Designing a minibinder against a Roseiarcus fermentans aspartic protease

The target was a clan AA aspartic protease (TIGR02281 family) from Roseiarcus fermentans, possibly a single domain of the full protein.

Target sequence: MTAGFDPGRAPARPAPTTTPIYLDRDGRTARVDVQLGSITKRMVIDTGATGLSIPAWIAERLLWRREAVEAQSAVMTLANGREELRQGVKLWSVTVGGRTLLDVYATVAPHEAEPLLGFPVLNQAGRFTIDTVAGLLIMG

Starting binder, 68 residues: SLSLLEKVERFKAKVSAIAEELRRQGLDVKEDDAVWIKSDENGNTYLSQYLTIPDIKSIREYREPLRN

The two are predicted to dock like this:
Amino acid sequence: MTAGFDPGRAPARPAPTTTPIYLDRDGRTARVDVQLGSITKRMVIDTGATGLSIPAWIAERLLWRREAVEAQSAVMTLANGREELRQGVKLWSVTVGGRTLLDVYATVAPHEAEPLLGFPVLNQAGRFTIDTVAGLLIMG
Amino acid sequence: SLSLLEKVERFKAKVSAIAEELRRQGLDVKEDDAVWIKSDENGNTYLSQYLTIPDIKSIREYREPLRN
Repeated sequence: MTAGFDPGRAPARPAPTTTPIYLDRDGRTARVDVQLGSITKRMVIDTGATGLSIPAWIAERLLWRREAVEAQSAVMTLANGREELRQGVKLWSVTVGGRTLLDVYATVAPHEAEPLLGFPVLNQAGRFTIDTVAGLLIMG
Repeated sequence: SLSLLEKVERFKAKVSAIAEELRRQGLDVKEDDAVWIKSDENGNTYLSQYLTIPDIKSIREYREPLRN
């Protein structure tokens, strides 16, 4: 009698995950927690950001902890139309919505800037849905 | 430029105007409470909301690309 091998089983898709989104009292800003190496930070979900933007104090901490390395600079177009050269770093890992990305490029913003999460980073992590009423990020 | 949530509110207003026009035509229209931001397999991001019209057993999805 034949035992054992089952050639018909396909790999399962990862289960969807659900993560809270935090809304400011004024209803304008939505944030989600992102793990930057070993540091968790509540980041603004920003339609204008093309990637990950972190203030200098976070970048310095990650570099000190060896959870990021220096990377190429990028020319950034600011909201007022001006162009600015920003230092780049490459983070060893970034986790959002239960999905982990490796070797993620980020630009370094001024010390006082809000940390920003652009949609391209979410798209790299996988297909996503945001329920703007329930305040949920759904990956998968 | 508008924040993410300001873009959501503008979209809701557009869909609500569509719903009001359908009601003026005599249809019973229910606006779904949920307003979604979705990505597709090409990385495009869009706003989405559903209208339900029970009299004709119709559920209609309205979409708008999400821009800066």

The site comprised a target strand from Phe128 to Asp131, nearby hydrophobic residues including Ile45 and Phe119, and loops bearing Arg28 and Thr47. The starting binder paired its first strand with that target strand and laid its first helix against the loops.

All structures were computed, and each outcome came from comparing predicted interfaces rather than from measurement. Every candidate was made from the best design so far, and mutated residues always belonged to the binder.

1. Leu2 to Ala shortened a loop residue that only grazed target Thr47. Relative to the starting design, the mutation reduced predicted binding and was dropped. The candidate could not be placed reliably on the target, and so faint an original contact did not explain the loss.

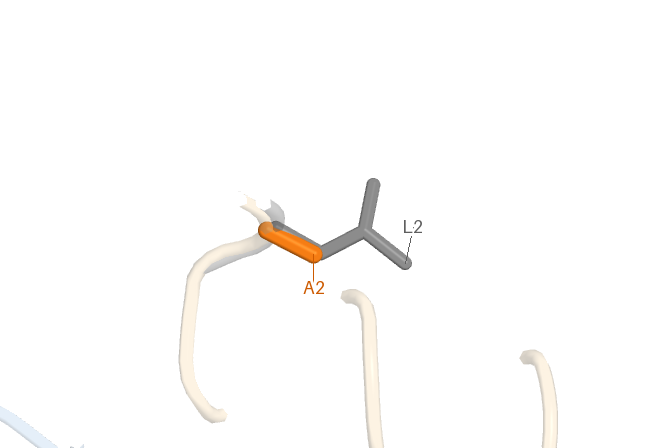
Leu2 to Ala, with the old side chain gray and the new one orange; target residues, blue in other close-ups, are too distant to appear. These views use one predicted model apiece and draw its polar contacts as dashes; the text goes by what most predictions agree on, which may be fewer bonds.

2. Ser39 to Ala and Thr45 to Val altered the first and second strands. Ser39 had hydrogen-bonded with target Arg127 and Phe128, while Thr45 lay against Phe119 and Phe128. Calculations indicated that the pair disfavored complex formation, and it was discarded. No dependable bound arrangement emerged. Losing the serine hydroxyl's bond to the Phe128 backbone was a plausible cause, though neither mutation was isolated.

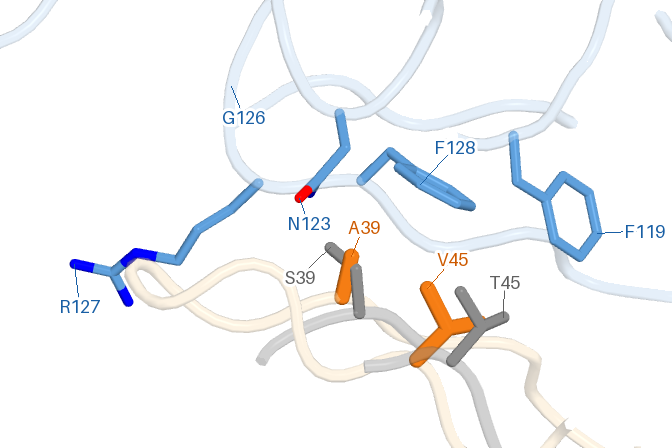
Ser39 to Ala and Thr45 to Val, with target Phe119, Asn123, Arg127 and Phe128.

3. Trp36 to His changed a strand residue resting on target Thr129 and Asp131, and Leu66 to Ile changed a loop residue against target Thr47 and Phe119. Swapped into the starting design, they left predicted binding about the same and were not kept. Both new residues retained those partners. Gains elsewhere, including binder Lys38 against target Thr129, may have balanced lost packing on target Thr132.

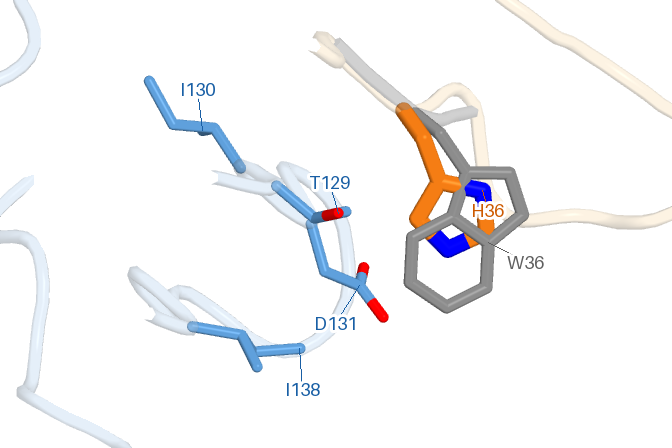
Trp36 to His, with target Thr129, Ile130 and Asp131.

4. Here Glu6 to Arg was examined, replacing a helix residue that formed a salt bridge with target Arg28. Predicted binding was diminished, so Glu6 stayed. The candidate's placement was uncertain, but reversing the charge probably turned an attraction into a repulsion between two arginines.

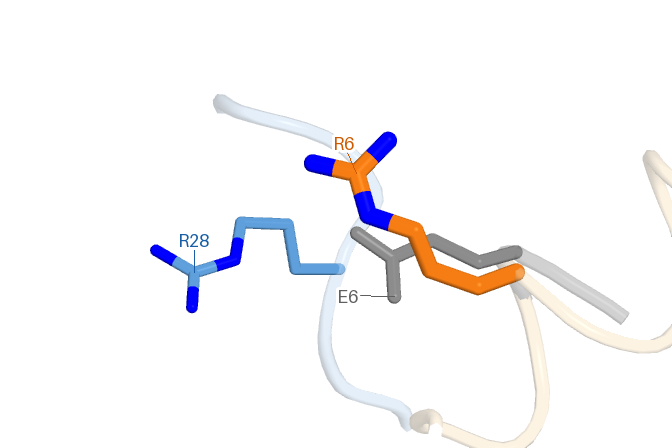
Glu6 to Arg, with target Arg28.

5. Ala34 to Leu enlarged a loop residue that brushed target Val133. The effect on predicted binding, judged against the starting design, was a large reduction, and the mutation was rejected. No reliable complex was obtained. Extra bulk may have disturbed neighboring binder Val35, whose backbone hydrogen-bonded to target Thr132.

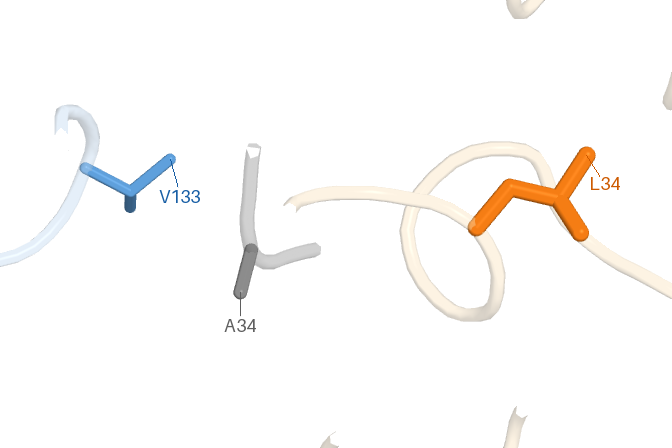
Ala34 to Leu, overlaid on the earlier design's pose, with target Val133.

6. Leu5 to Met changed a helix residue nestled against target Leu23, Gly27 and Arg28, while Lys57 to Glu changed a third-strand residue with no consistent target contact. Relative to the starting design, the pair improved predicted binding, giving a new best design so far. Met5 touched target Leu23 and Arg28, Glu57 still lacked a steady partner, and binder Lys7 gained packing against target Thr47. Flexible methionine may have let the helix settle better, although the altered charge could also have contributed.

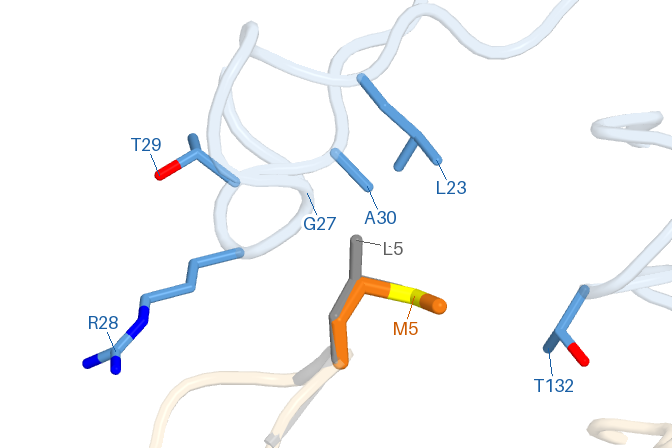
Leu5 to Met, with target Leu23, Gly27, Arg28 and Ala30.

7. Asp33 to Tyr, Val35 to Thr and Ile37 to Lys altered the first strand and the loop before it. Asp33 had skimmed target Val133, Val35 had made backbone bonds with Thr132, and Ile37 had paired with Ile130 while touching it and Thr132. Calculations indicated that the trio strongly disfavored complex formation, and it was discarded. No trustworthy pose remained. Burying lysine's charge among hydrophobic residues was a likely cost, but the three effects were inseparable.

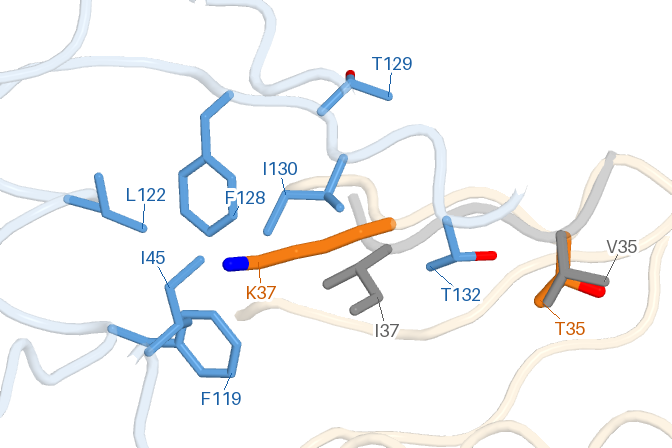
Ile37 to Lys and Val35 to Thr, overlaid on the earlier pose, with target Phe119, Ile130 and Thr132.

8. Leu4 to Phe and Val8 to Phe put rings on the helix, where Leu4 had contacted target Ile45, Thr47 and Phe119, and Val8 had met Thr132. Introduced into the best design so far, they severely impaired predicted binding and were dropped. The binder had no well-defined position, suggesting that this face lacked room for both rigid rings.

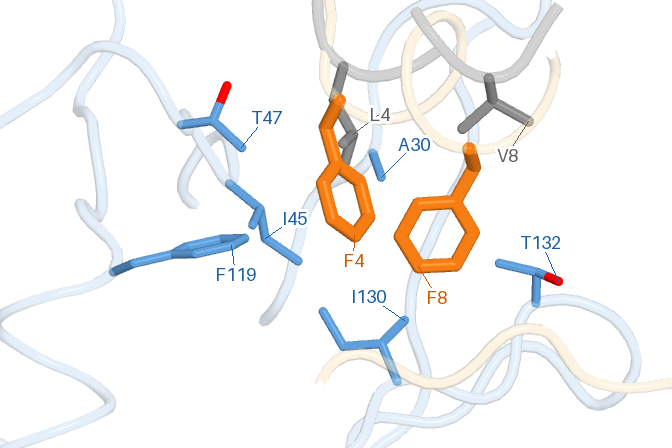
Leu4 to Phe and Val8 to Phe, with target Ile45, Thr47, Phe119 and Thr132.

9. Here Trp36 to His was examined alone, at the position covering target Thr129 and Asp131. Modelled binding was diminished, and tryptophan stayed. Histidine kept both partners, while binder Met5 gained contact with target Thr132 and binder Lys38 with target Thr129. These contacts did not explain the decline, though the smaller ring may have covered the strand less fully.

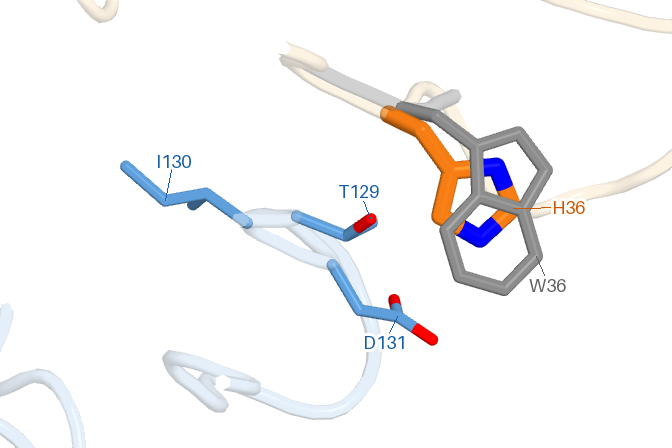
Trp36 to His, with target Thr129, Ile130 and Asp131.

10. Gly43 to Leu added a side chain where the second strand's backbone hydrogen-bonded to target Asn123. The effect on computed binding, judged against the best design so far, was a steep reduction, so glycine remained. The bound arrangement was unresolved. Glycine permits close approach and unusual backbone angles, either of which leucine could have prevented.

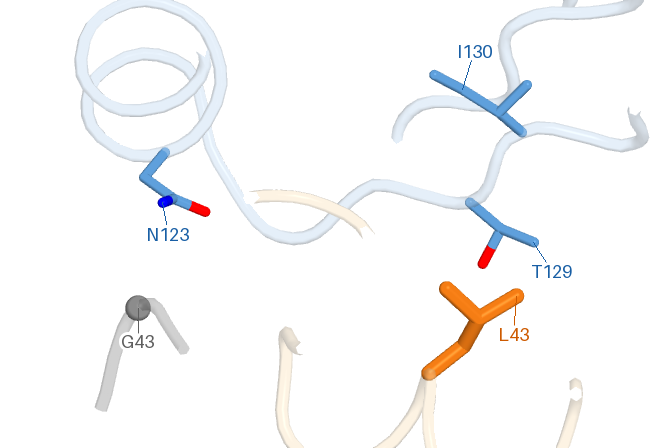
Gly43 to Leu, overlaid on the earlier pose, with target Asn123, Thr129 and Ile130.

11. Trp36 to Arg and Ser39 to Ala removed the ring over target Thr129 and Asp131 and the hydroxyl bonded to target Phe128. Relative to the best design so far, they reduced predicted binding and were set aside. Arg36 formed a salt bridge with Asp131, while Ala39 kept its backbone pairing with Phe128 but lost the side-chain bond and the bond to target Arg127. The new charge pair apparently could not repay what was removed.

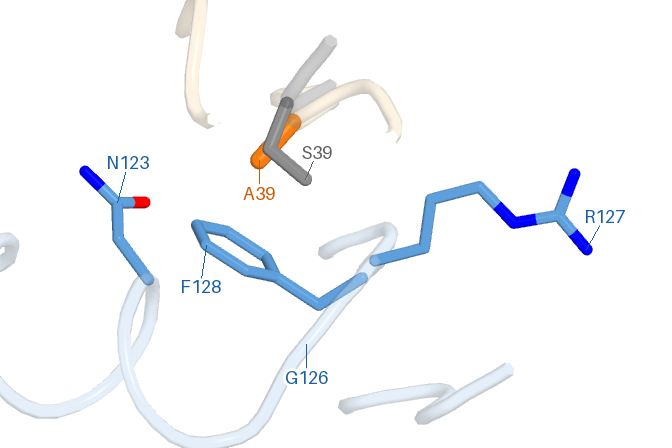
Ser39 to Ala, with target Asn123, Gly126, Arg127 and Phe128.

12. Asp33 to Glu lengthened an acidic loop residue that scarcely reached target Val133. Calculations indicated that it favored complex formation, and it was carried forward. Glu33 remained just as peripheral, while binder Glu41 gained a salt bridge with target Arg127 and binder Asn68 lost contact with target Gly48. The local contacts offered no explanation, so the benefit may have been indirect.

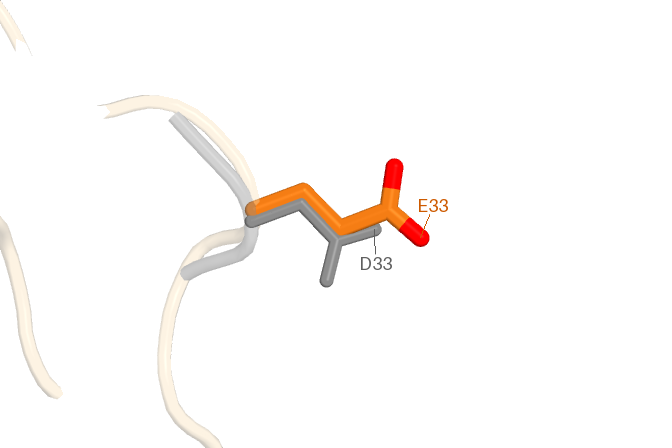
Asp33 to Glu, with no target residue near enough to draw.

13. Glu33 to Leu removed the charge near target Val133, and Ser39 to Gln lengthened a residue bonded to the backbone of target Phe128. Swapped into the best design so far, they greatly impaired predicted binding and were rejected. No convincing placement was found. Glutamine may have been too long for its niche, or leucine poorly suited to the interface rim.

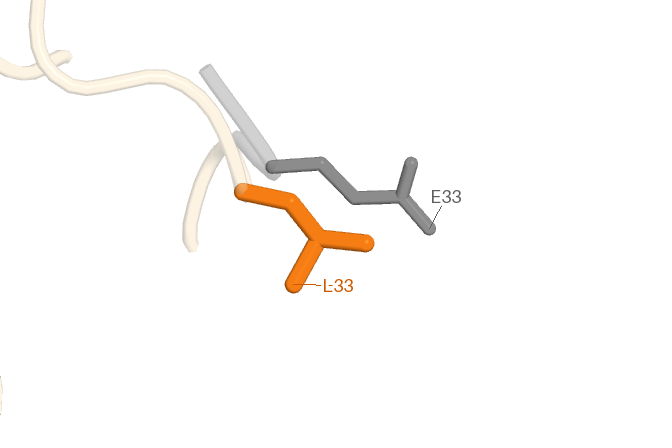
Glu33 to Leu, overlaid on the earlier pose, with no target residue near enough to draw.

14. Here Ser3 to Asp and Glu33 to Phe were examined. Ser3, just before the helix, had hydrogen-bonded to the backbone of target Arg28, and Glu33 had grazed Val133. Predicted binding was sharply diminished, and neither mutation was kept. Phe33 settled against Val133, but Asp3 lost the hydrogen bond, and binder Glu41 lost its salt bridge. Charged aspartate cannot donate a hydrogen bond as serine does, which may explain part of the decline.

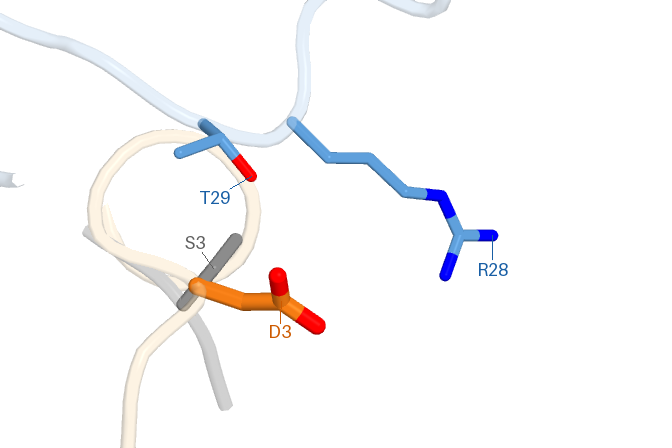
Ser3 to Asp, with target Arg28 and Thr29.

15. Ser3 to Thr changed the residue bonded to target Arg28, and Thr45 to Val changed one lying against target Phe119. Their effect on predicted binding, judged against the best design so far, was an improvement, and both were adopted. Thr3 preserved the hydrogen bond and Val45 touched both Phe119 and Phe128, although binder Glu41's salt bridge disappeared. A methyl in place of a hydroxyl plausibly suited those target rings, hinting that Ala39 had been the liability in candidate 2.

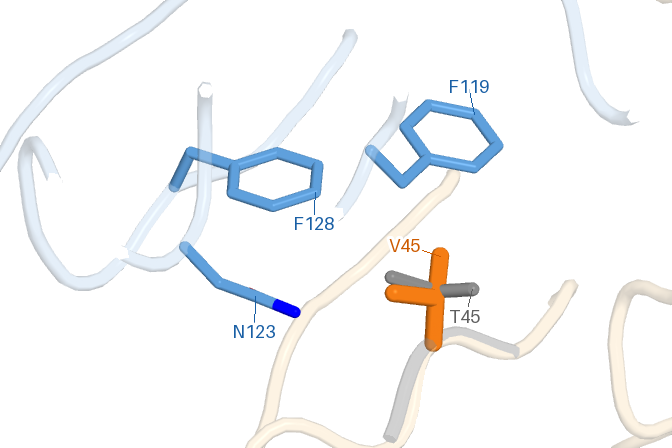
Thr45 to Val, with target Phe119, Asn123 and Phe128.

16. Met5 to Phe replaced the helix residue contacting target Leu23, Arg28 and Ala30. Calculations indicated that it disfavored complex formation, so methionine stayed. Phe5 kept those partners and added target Thr132. Despite its wider reach, the rigid ring probably fitted less comfortably than a flexible chain.

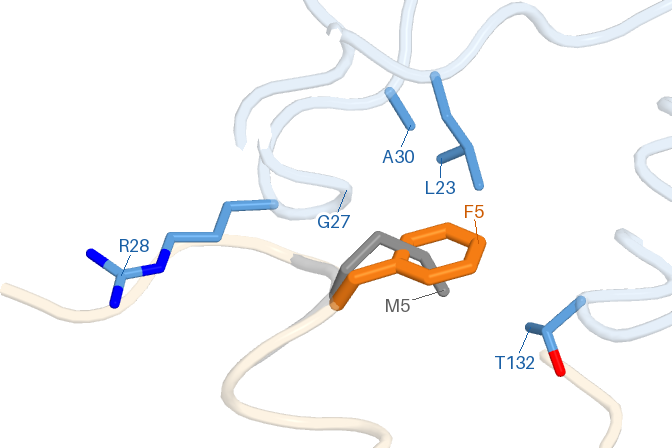
Met5 to Phe, with target Leu23, Arg28, Ala30 and Thr132.

17. Trp36 to His, Val45 to Thr and Leu66 to Ile were combined. Trp36 had covered target Thr129 and Asp131, Val45 had met Phe119 and Phe128, and Leu66 had met Thr47 and Phe119. Placed in the best design so far, they badly impaired modelled binding and were discarded. All three positions kept their partners, but binder Ser39 lost its backbone bond to target Arg127. A smaller ring at 36 and renewed polarity at 45 may have compounded each other.

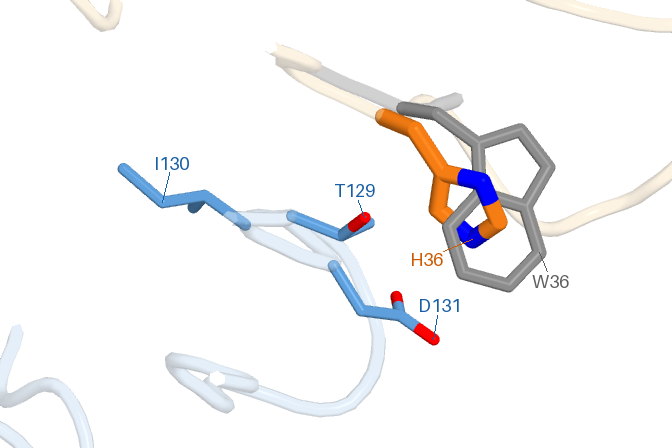
Trp36 to His, with target Thr129, Ile130 and Asp131.

18. Here Leu2 to Ser, Ile37 to Val and Asn68 to Leu were examined. Leu2 had brushed target Thr47, Ile37 had contacted Ile130 and Thr132, and terminal Asn68 had rested on Gly48. Predicted binding was essentially unaffected, and none was retained. Ser2 stayed marginal, Val37 kept its backbone pairing but exchanged Thr132 for target Phe119, and Leu68 reached Thr47 and Phe119. New packing may have offset the loss of binder Lys7's hydrogen bond to Thr47.

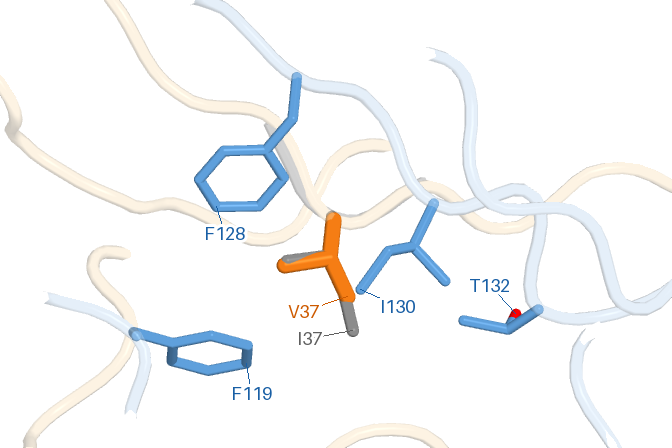
Ile37 to Val, with target Phe119, Phe128, Ile130 and Thr132.

19. Lys7 to His, Trp36 to Tyr and Ser39 to Asn spanned the helix and first strand. Lys7 had hydrogen-bonded to target Thr47, Trp36 had covered Thr129 and Asp131, and Ser39 had bonded with Arg127 and Phe128. Relative to the best design so far, the candidate improved predicted binding and was adopted. His7 leaned on Thr47, and Tyr36 kept tryptophan's partners. Asn39 gave up backbone pairing with Phe128, but its side chain bonded to target Asn123 and the backbones of Gly126 and Phe128. Binder Leu2 also gained a backbone bond to Thr47. The amide's wider network was a plausible contributor, though no mutation was tested alone.

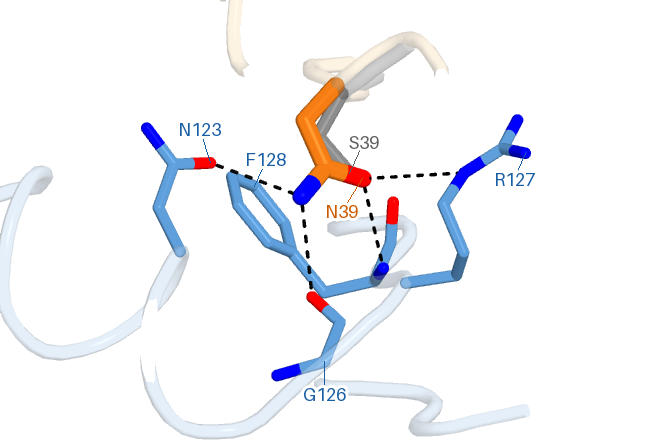
Ser39 to Asn, with target Asn123, Gly126, Arg127 and Phe128.

Candidate 19 was the best overall, with far better predicted binding than the start and a confidently modelled interface. It differed from the start by carrying Thr3, Met5, His7, Glu33, Tyr36, Asn39, Val45 and Glu57.

Final sequence: SLTLMEHVERFKAKVSAIAEELRRQGLDVKEDEAVYIKNDENGNVYLSQYLTIPDIESIREYREPLRN

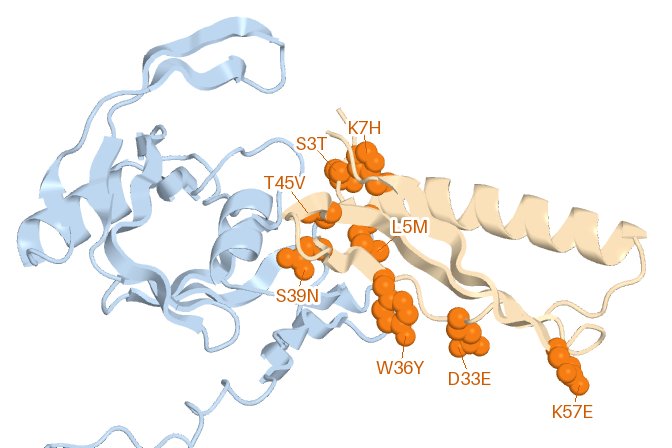
The final complex, with the target pale blue, the binder pale orange and side chains that differ from the start as orange spheres.

The predictions favored a binder whose backbone at positions 35 and 37 paired with target Thr132 and Ile130. Around that pairing, they favored a large aromatic residue at 36, a branched hydrophobic one at 37, a compact hydrogen-bonding one at 39, and valine at 45 against target Phe119 and Phe128. In and just before the helix, they favored a hydroxyl at 3 and an acid at 6 for target Arg28, with aliphatic residues at 4 and 8 and methionine at 5. Several of these preferences rested on combined mutations.

The predictions disfavored bulk at binder positions 34 and 43, phenylalanine at 5 or at 4 and 8 together, and positive charge at 6. Less certainly, they also disfavored lysine at 37, alanine or glutamine at 39, and hydrophobic replacements for the acid at 33.